# Design review: a minibinder against a bacterial CRISPR-associated endoribonuclease

The target is a bacterial CRISPR-associated endoribonuclease.

Target sequence: MRIEINLSAETPLILPKSHNHLLQGFIYSLLDPLLRKRLHKEGYPYEKRRFKLFTFSRLLGKVKMFKEYFQFNPPLKLIISSPKDEILQSLAEGLLKSPKVILGKNTVYIDSINVAARSSFNHKVTIKMLSPVTIRSTLYGADGSKKSYYYSPFEKEFCRLIKENLRKKYKIVFNKNLGHDFEFSIKPKKVPPSCEKIIIYKGTVIKAWMGIYEIKGNPEVIVLSYDTGLGAKNSQGFGCWEKL

Starting binder sequence: DENVFTLKLANRALGLDEYPLGNEKKVLATLMRRGKNGTKELREAIEEIEEMIKGKKAVPPEEFIEVNVKLFRAVFMLRAYEEEEAKKSGKLRQ

Here is the predicted structure of the unmutated complex.
């Protein structure tokens, strides 16, 4: 499922350039307290990982960049997706009960909530990222040190790791196993250098990519990627996309 | 007739004694049309909302919230029903 939140404010919103944690905090603050605690503390476990099974877009609308901050001019939109109806239902109920809410240091009003039309997906779809996609692995230096490596969309590992990530999400969401050879691929279609984003989240440097991609595969897996987001860190504001 | 349901909430900022049900009646009409052959649970949810707003132009704040919460739940139930029907007809790959 996907919902769209339309926001307004009396004055332009002022946010730091790195504000994903503020958008995430806004979303969590609107959830029922018991669900918030369960989702934050436990999530949906798979082996040693804890998936949160939601993704969100960037804050959409007119934006002006300054040296130390962004200025967002209403109206604004935030898109949230999840395969877990309980998450979206709890979020919507919080929004319905809160005519105004705090986002960073800004007061915003909730003007409307849209339940987005579900697009039909064939075995191939062209997509636009609404929040950047990230995927990484841990590499070991000769001295045994650990380093995170973020794969670009032009490296073979990008597609392979995203596919493996979807296999895990599929098991969690449907309680069924995909084989390692299931049909899925992603490749860049329009990803110029400006699509590379360096994002700081709670002191961690993350590389992620905006842009236009082609995805191919089983329609059920494509729908899964729409609901959960592509790649890693979805609940930190990564991997949300729309069909072109 | 689109596949998008909109809950319009901007009037809440005005602090009114009563809120008009214009948009809510439009959402309900769509639920009634598309959910008429739905599950028992979906039809009962729609009927409950219909009874809550029958003959009313506007409602107090607490009731306005309740109506919209129930509408949102019914929209989710309708979507779940329509997805299941599409799987039975082979329109969605399983």
């Amino acid at each position: 499922m996907r919902i769209e939140i339309n926001l307004s404010a009396e004055t332009p919103l002022i946010l730091p350039k790195s504000h994903n944690h503020l958008l995430q905090g806004f979303i969590y603050s609107l959830l029922d307290p018991l669900l918030r605690k369960r989702l934050h503390k436990e999530g949906y476990p798979y082996e040693k990982r804890r998936f949160k099974l939601f993704t969100f877009s960037r804050l959409l609308g007119k934006v002006k960049m300054f040296k130390e901050y962004f200025q967002f001019n209403p109206p604004l939109k935030l898109i949230i997706s999840s395969p877990k109806d309980e998450i979206l239902q709890s979020l919507a109920e919080g929004l319905l009960k809160s005519p105004k809410v705090i986002l960073g240091k800004n007061t915003v009003y909730i003007d409307s909530i849209n339940v987005a039309a579900r697009s039909s997906f064939n075995h191939k779809v062209t997509i636009k990222m609404l929040s950047p996609v990230t995927i990484r692995s841990t590499l070991y230096g000769a001295d045994g040190s650990k380093k995170s490596y973020y794969y670009s969309p032009f490296e073979k590992e990008f597609c392979r790791l995203i596919k493996e990530n979807l296999r895990k999400k599929y098991k969690i969401v449907f309680n069924k196993n995909l084989g390692h050879d299931f049909e899925f691929s992603i490749k860049p279609k329009k990803v110029p250098p400006s699509c590379e984003k360096i994002i700081i989240y709670k002191g961690t440097v993350i590389k992620a990519w905006m842009g236009i991609y082609e995805i191919k595969g089983n329609p059920e897996v494509i729908v899964l990627s729409y609901d959960t987001g592509l790649g890693a860190k979805n609940s930190q504001g990564f991997g949300c996309w729309e069909k072109l | 007739d689109e596949n998008v349901f909109t809950l319009k909430l901007a009037n809440r900022a005005l602090g009114l004694d009563e809120y008009p049900l214009g948009n809510e009646k439009k959402v309900l009409a769509t639920l009634m049309r598309r959910g008429k052959n739905g599950t028992k649970e979906l039809r009962e949810a729609i009927e409950e909302i219909e009874e809550m707003i029958k003959g009313k132009k506007a409602v107090p704040p607490e009731e306005f919230i309740e109506v919209n919460v129930k509408l949102f739940r019914a929209v989710f139930m309708l979507r779940a029903y329509e997805e299941e029907e599409a799987k039975k007809s082979g329109k969605l790959r399983q």

All structures and binding outcomes here are computed predictions, not laboratory measurements.

## The binder's first strand and the loop after it

Changing binder leucine 9 and alanine 10 to tyrosines is likely detrimental to binding relative to the starting design. Tyr9 keeps the backbone hydrogen bond to target Asp111 and adds bonds to the backbone of target Leu95 and Leu96. Tyr10, however, loses Ala10's backbone bond and packing with Asp111. That loss may outweigh the gains, though neither change is tested alone.

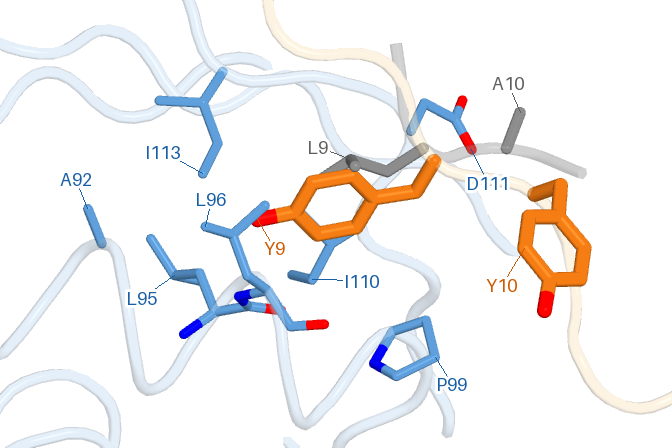
Leucine 9 and alanine 10 to tyrosines near target Leu95, Leu96 and Asp111, with old side chains gray, new ones orange and target residues blue. Here and below, any dashes link polar atoms that lie close in one sampled model; the text goes by what most predictions agree on, which may be fewer bonds.

The short version for arginine 12 to lysine with isoleucine 65 to tryptophan: likely much worse binding. Binder Arg12 hydrogen-bonds to the backbone of target Leu95, Leu96 and Ser98, while Ile65, on the binder's third helix, rests against target Lys97. The variant cannot be placed reliably, so lost bonds and excess bulk are both only possible causes.

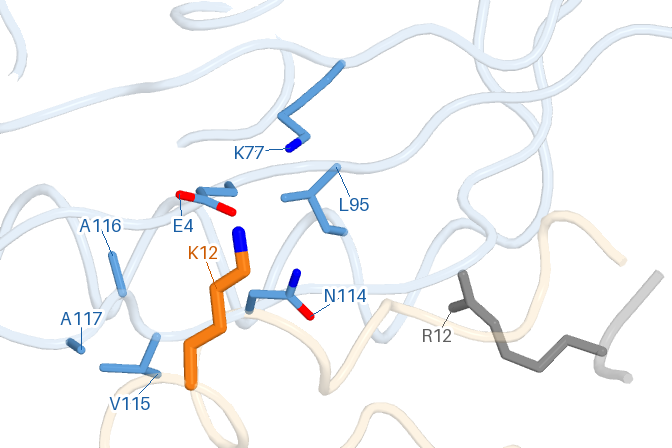
Arginine 12 to lysine, overlaid on the earlier pose, with target Leu95, Asn114 and Val115 among the residues drawn.

## The third helix and the strand beside it

The variant changing phenylalanine 72 to leucine is predicted to bind much more strongly than the running best. On the binder's third helix, Phe72 contacts target Ile3, Gln89, Ala92 and Val115, whereas Leu72 sits against Ala92, Glu93 and Leu96 of the target helix. The smaller, branched side chain probably lets the helices fit together better. This variant becomes the running best.

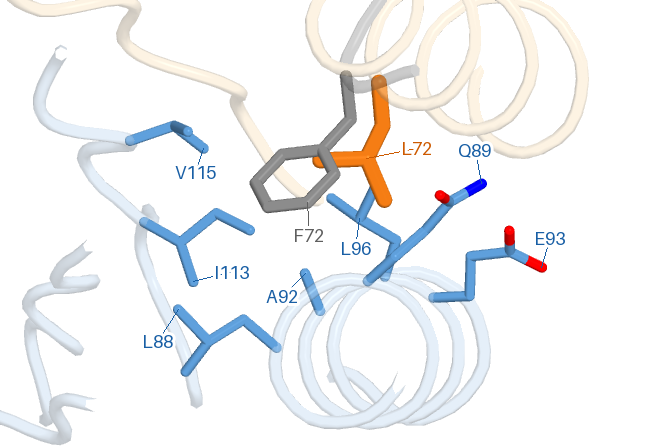
Phenylalanine 72 to leucine, with target Gln89, Ala92, Glu93, Leu96 and Val115.

Changing threonine 6 and phenylalanine 76 to histidines is likely very detrimental to binding. Binder Thr6 hydrogen-bonds to target Asn114, and binder Phe76 covers target Met1, Asp85, Leu88, Gln89 and Val115. No dependable arrangement emerges for the variant. A polar histidine may suit that partly hydrophobic patch poorly, but losing the threonine could also matter.

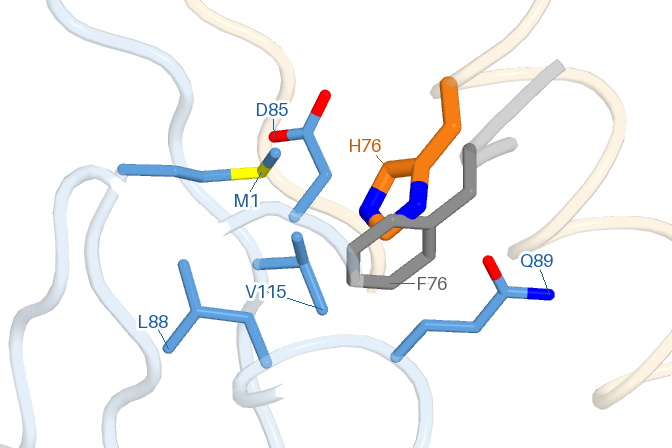
Phenylalanine 76 to histidine, with target Met1, Asp85, Leu88, Gln89 and Val115.

For leucine 7 to alanine with leucine 72 to histidine, the short version is likely much worse binding. Both binder leucines touch target Leu96, one from the strand and one from the helix, and Leu7 also meets target Ile113. The variant's placement is uncertain, but shortening one and making the other polar plausibly breaks up a shared hydrophobic cluster.

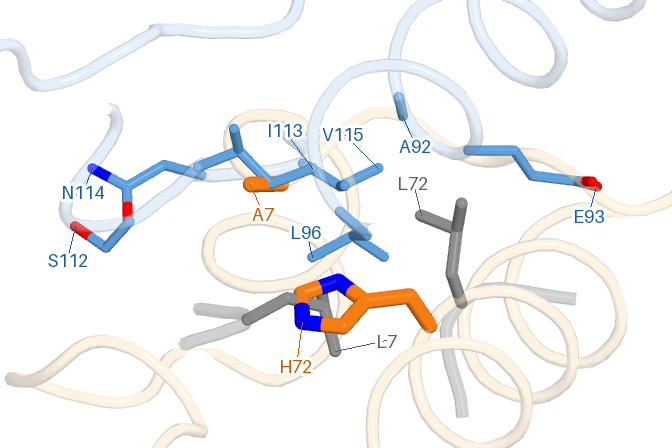
Leucine 7 to alanine and leucine 72 to histidine, overlaid on the earlier pose near target Ala92, Leu96 and Ile113.

## The loops and the end of the strand

The variant combining arginine 12 to lysine with leucine 92 to glutamate has predicted binding on par with the running best. With Leu72 in place, binder Arg12 simply lies against target Pro99, which Lys12 only grazes. Binder position 92 makes no lasting contact either way. This tolerance casts suspicion on Trp65 in the earlier lysine variant, although Arg12 has different contacts in that background.

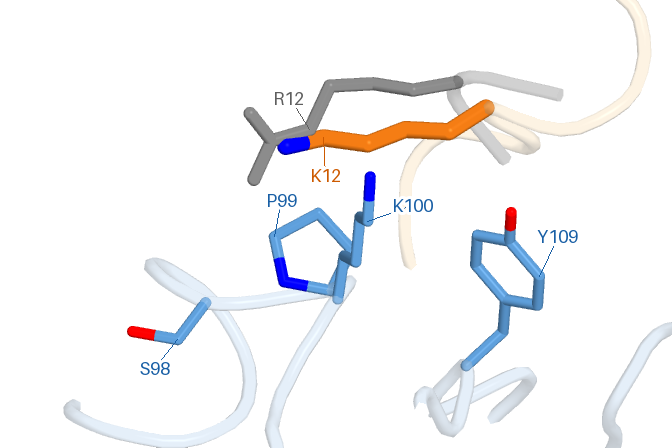
Arginine 12 to lysine, with target Ser98, Pro99, Lys100 and Tyr109.

Changing asparagine 3 to serine and arginine 12 to alanine is likely neutral for binding. Binder Ser3 loses packing against target Ala117 but keeps the backbone hydrogen bond, which needs no particular side chain. Binder Ala12 only brushes target Pro99 and Tyr109, suggesting that the arginine now contributes little.

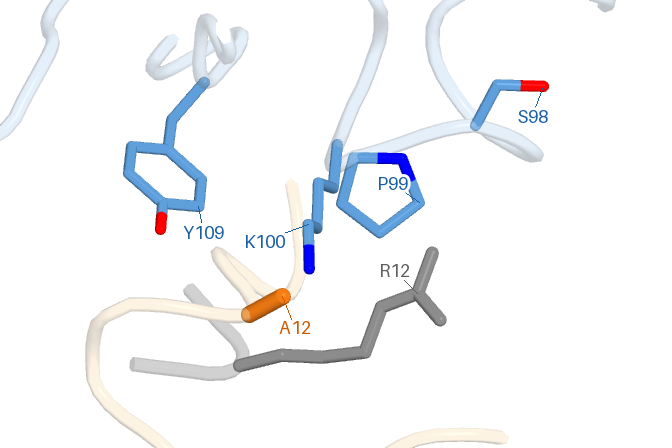
Arginine 12 to alanine, near target Pro99 and Tyr109.

The short version for leucine 9 to phenylalanine with isoleucine 65 to arginine: likely no change in binding. Binder Phe9 reaches further across the target, including Leu95 and Pro99, and binder position 65 shifts from target Lys97 to Leu96. Elsewhere, binder Arg79 gains a hydrogen bond to the backbone of target Ala117, while binder Val75 leaves target Val115. The broader contact brings no clear advantage.

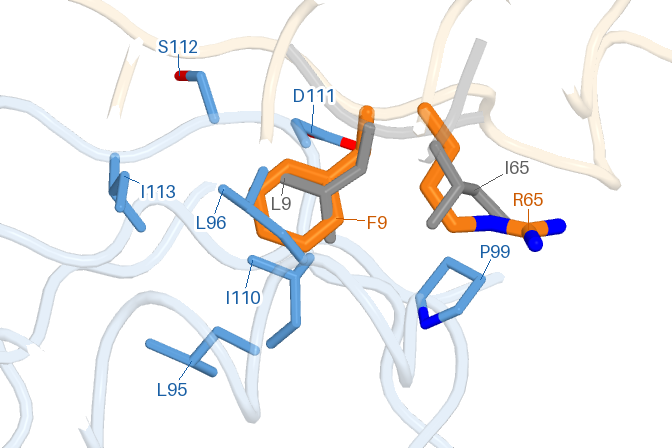
Leucine 9 to phenylalanine and isoleucine 65 to arginine, with target Leu95, Leu96, Pro99 and Ile110.

With arginine 12 and leucine 92 both changed to phenylalanine, computed binding matches that of the running best. Binder Phe12 leans on target Pro99 as the arginine does, and binder Phe92 finds no steady partner. Leu72 remains the only change carried forward.

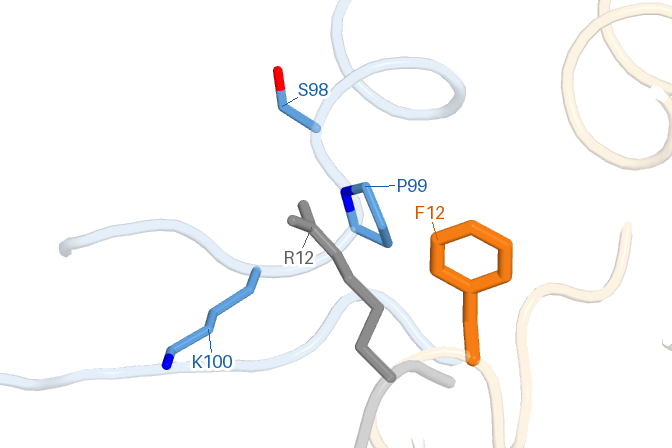
Arginine 12 to phenylalanine, with target Ser98, Pro99 and Lys100.

Changing lysine 8 to leucine and leucine 9 to alanine is likely beneficial for binding, and both are carried forward. Binder position 8 stays at the fringe of the interface. Ala9 gives up target Leu96 and Ser112 but keeps Ile110 and the backbone bond to Asp111. Binder Asn11 gains a hydrogen bond to that aspartate, while binder Val69 loses target Leu96. A smaller residue 9 may let the following loop settle closer, but the credit belongs to the pair.

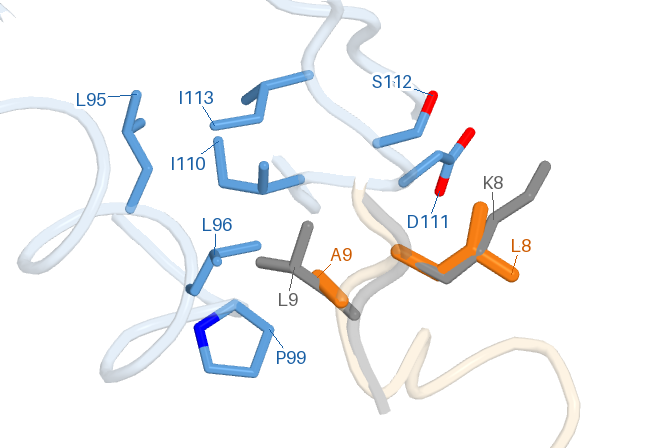
Lysine 8 to leucine and leucine 9 to alanine, with target Leu96, Ile110, Asp111 and Ser112.

In short, arginine 93 to proline likely leaves binding unchanged. Either residue, near the binder's C-terminus, only skims target Glu220. Binder Asn11 picks up contact with target Tyr109 without evident benefit, and the change is not kept.

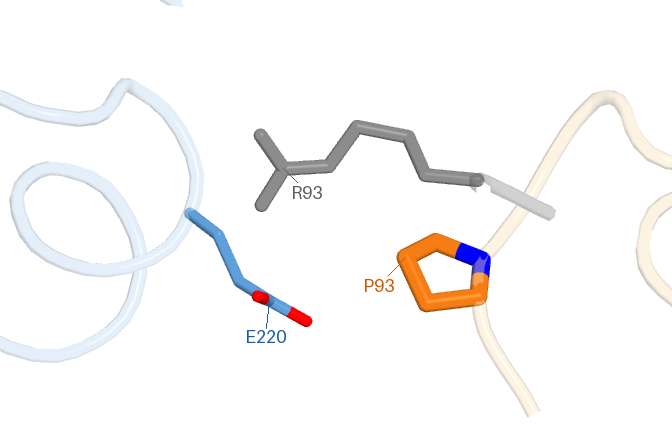
Arginine 93 to proline near target Glu220, with the old binder overlaid on the new pose.

## The helix face and the ends of the interface

The variant changing valine 69 to glutamine and arginine 73 to asparagine is predicted to bind far more weakly than the running best. Binder Val69 sits against target Glu93 and Lys97, and binder Arg73 forms a salt bridge with Glu93. No trustworthy complex results. A short, neutral asparagine cannot replace that charge pairing, which may explain the drop along with disturbed packing at position 69.

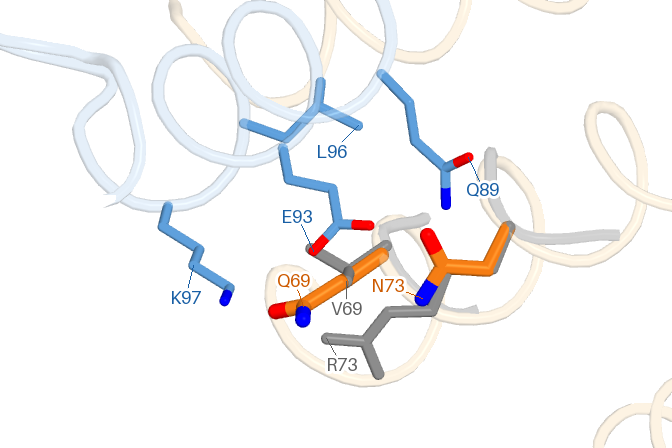
Valine 69 to glutamine and arginine 73 to asparagine, overlaid on the earlier pose near target Glu93 and Lys97.

Changing leucine 7 to glutamate and phenylalanine 76 to isoleucine is likely very detrimental to binding. The variant has no well-defined position on the target, so only the old contacts offer clues. Glutamate would put a charge against hydrophobic target Leu96 and Ile113, and isoleucine may not span the patch around target Met1, Leu88 and Val115 as the ring does.

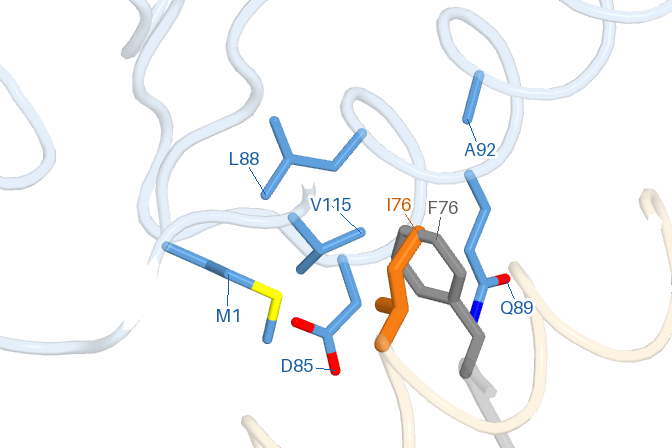
Phenylalanine 76 to isoleucine, with target Met1, Leu88, Gln89 and Val115.

The short version for arginine 12 to proline with arginine 79 to phenylalanine: likely better binding. Binder Pro12 adds target Pro99 to the existing Tyr109 contact, and binder Asn11 also meets Tyr109. On the binder helix, Phe79 keeps target Met1 and Ala117 and adds Val115 and Ala116, although binder Val75 loses Val115. Proline may stiffen the loop while the ring covers hydrophobic surface, but their shares are unknown. Both enter the running best.

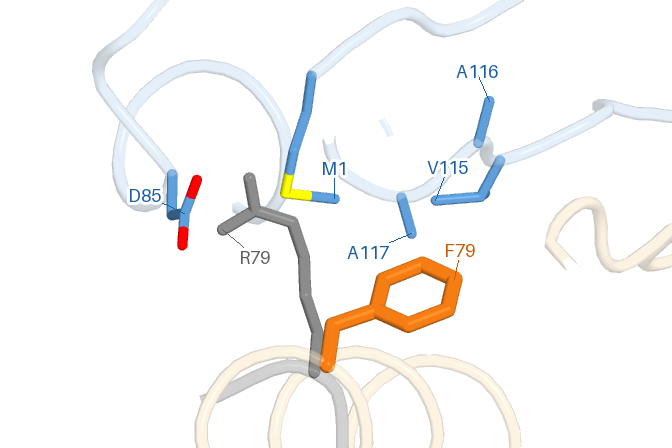
Arginine 79 to phenylalanine, with target Met1, Val115, Ala116 and Ala117.

## The paired strands and the target helix

The variant changing asparagine 3 to phenylalanine and valine 4 to isoleucine has expected binding level with the running best. Binder Phe3 keeps the backbone bond to target Ala117 and adds packing there, while binder Ile4 meets target Asn114 and Ala116 just as valine does. Extra bulk seems to offer little here, and neither change is kept.

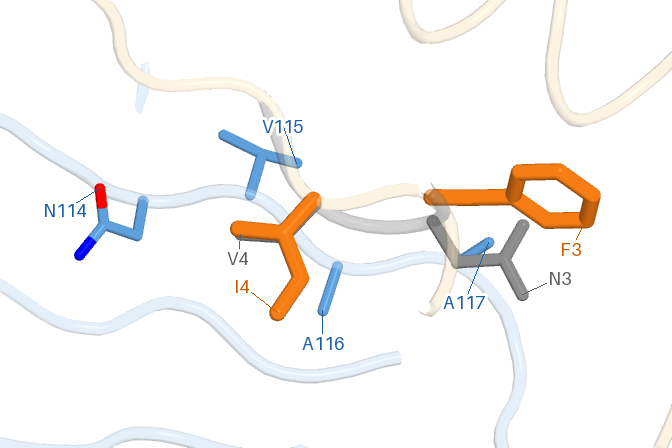
Asparagine 3 to phenylalanine and valine 4 to isoleucine, with target Asn114, Ala116 and Ala117.

Changing leucine 8 to alanine and alanine 9 to tyrosine is likely detrimental to binding. Binder position 8 remains marginal, while Tyr9 spreads over target Leu95 and Leu96 and hydrogen-bonds to the backbone of target Ser98 and Pro99. However, target Asp111 loses its bonds to both the binder backbone at position 9 and binder Asn11. As in the other Tyr9 variant, new contacts appear to come at the expense of Asp111.

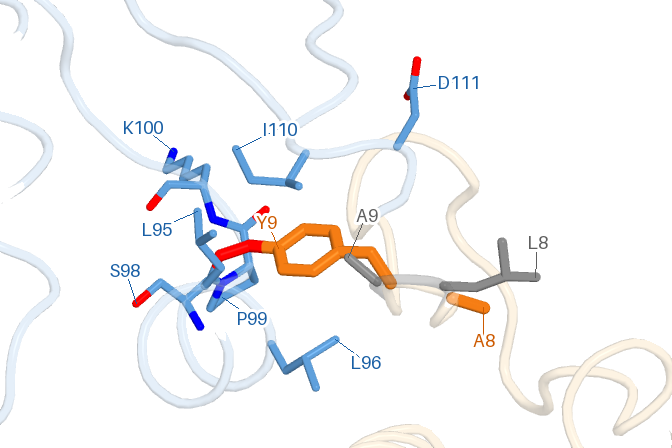
Leucine 8 to alanine and alanine 9 to tyrosine, with target Leu96, Ser98, Pro99 and Asp111.

For valine 69 to arginine, the short version is likely no change in binding. Binder Arg69 turns the contact with target Glu93 into a salt bridge and touches target Leu96 and Lys97. That lysine is no longer close to the like-charged binder Arg73, but it also loses contact with binder Ile65. These effects may cancel, and Val69 stays.

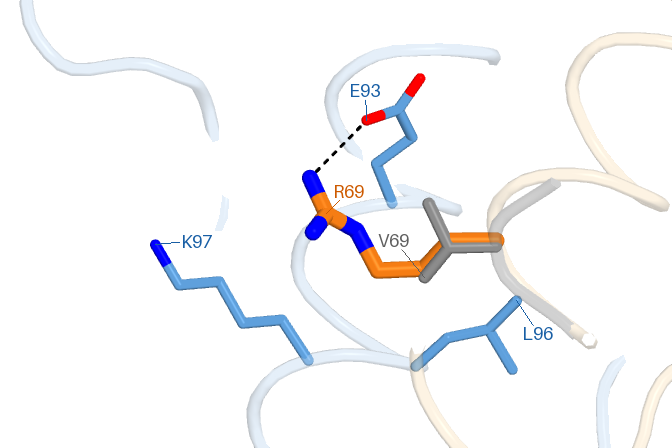
Valine 69 to arginine, with target Glu93, Leu96 and Lys97.

## The whole interface

The best design overall combines lysine 8 to leucine, leucine 9 to alanine, arginine 12 to proline, phenylalanine 72 to leucine and arginine 79 to phenylalanine. It is predicted to bind far better than the start, with a confidently modelled interface.

Final binder sequence: DENVFTLLAANPALGLDEYPLGNEKKVLATLMRRGKNGTKELREAIEEIEEMIKGKKAVPPEEFIEVNVKLLRAVFMLFAYEEEEAKKSGKLRQ

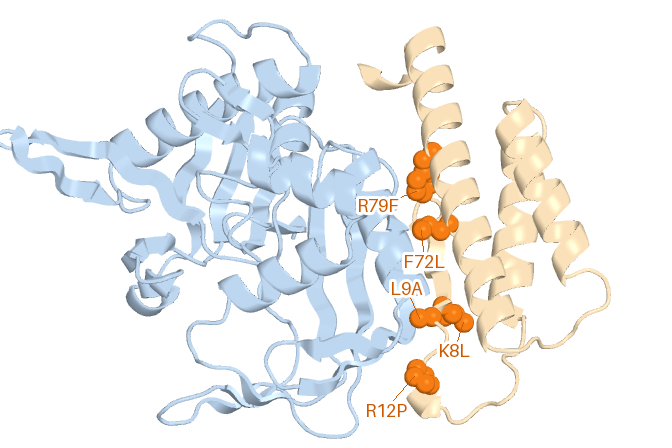
The final complex, with the target pale blue, the binder pale orange and the side chains that differ from the start as orange spheres.

The predictions favor a binder strand that pairs through its backbone at positions 3, 5, 7 and 9 with target Ala117, Val115, Ile113 and Asp111. Binder Thr6 and Asn11 add hydrogen bonds to target Asn114 and Asp111. Alanine is favored at binder position 9, together with Leu8. Phenylalanine there is tolerated, but both tyrosine variants lose bonding to Asp111 and fare worse.

Beside the strand, the predictions favor well-fitted hydrophobic side chains. Leucine at binder position 72 is the only gain traced to a single change. Binder Leu7 and Phe76 are worth preserving, as is the positive Arg73 opposite target Glu93, and binder Phe79 is favored in combination with Pro12. Polar replacements at binder positions 7, 72 and 76, smaller residues at 7 and 76, tryptophan at 65 and the Gln69 and Asn73 pairing are best avoided, although all of that evidence comes from paired changes. Binder positions 3, 4, 92 and 93 accept the replacements tried with little predicted effect.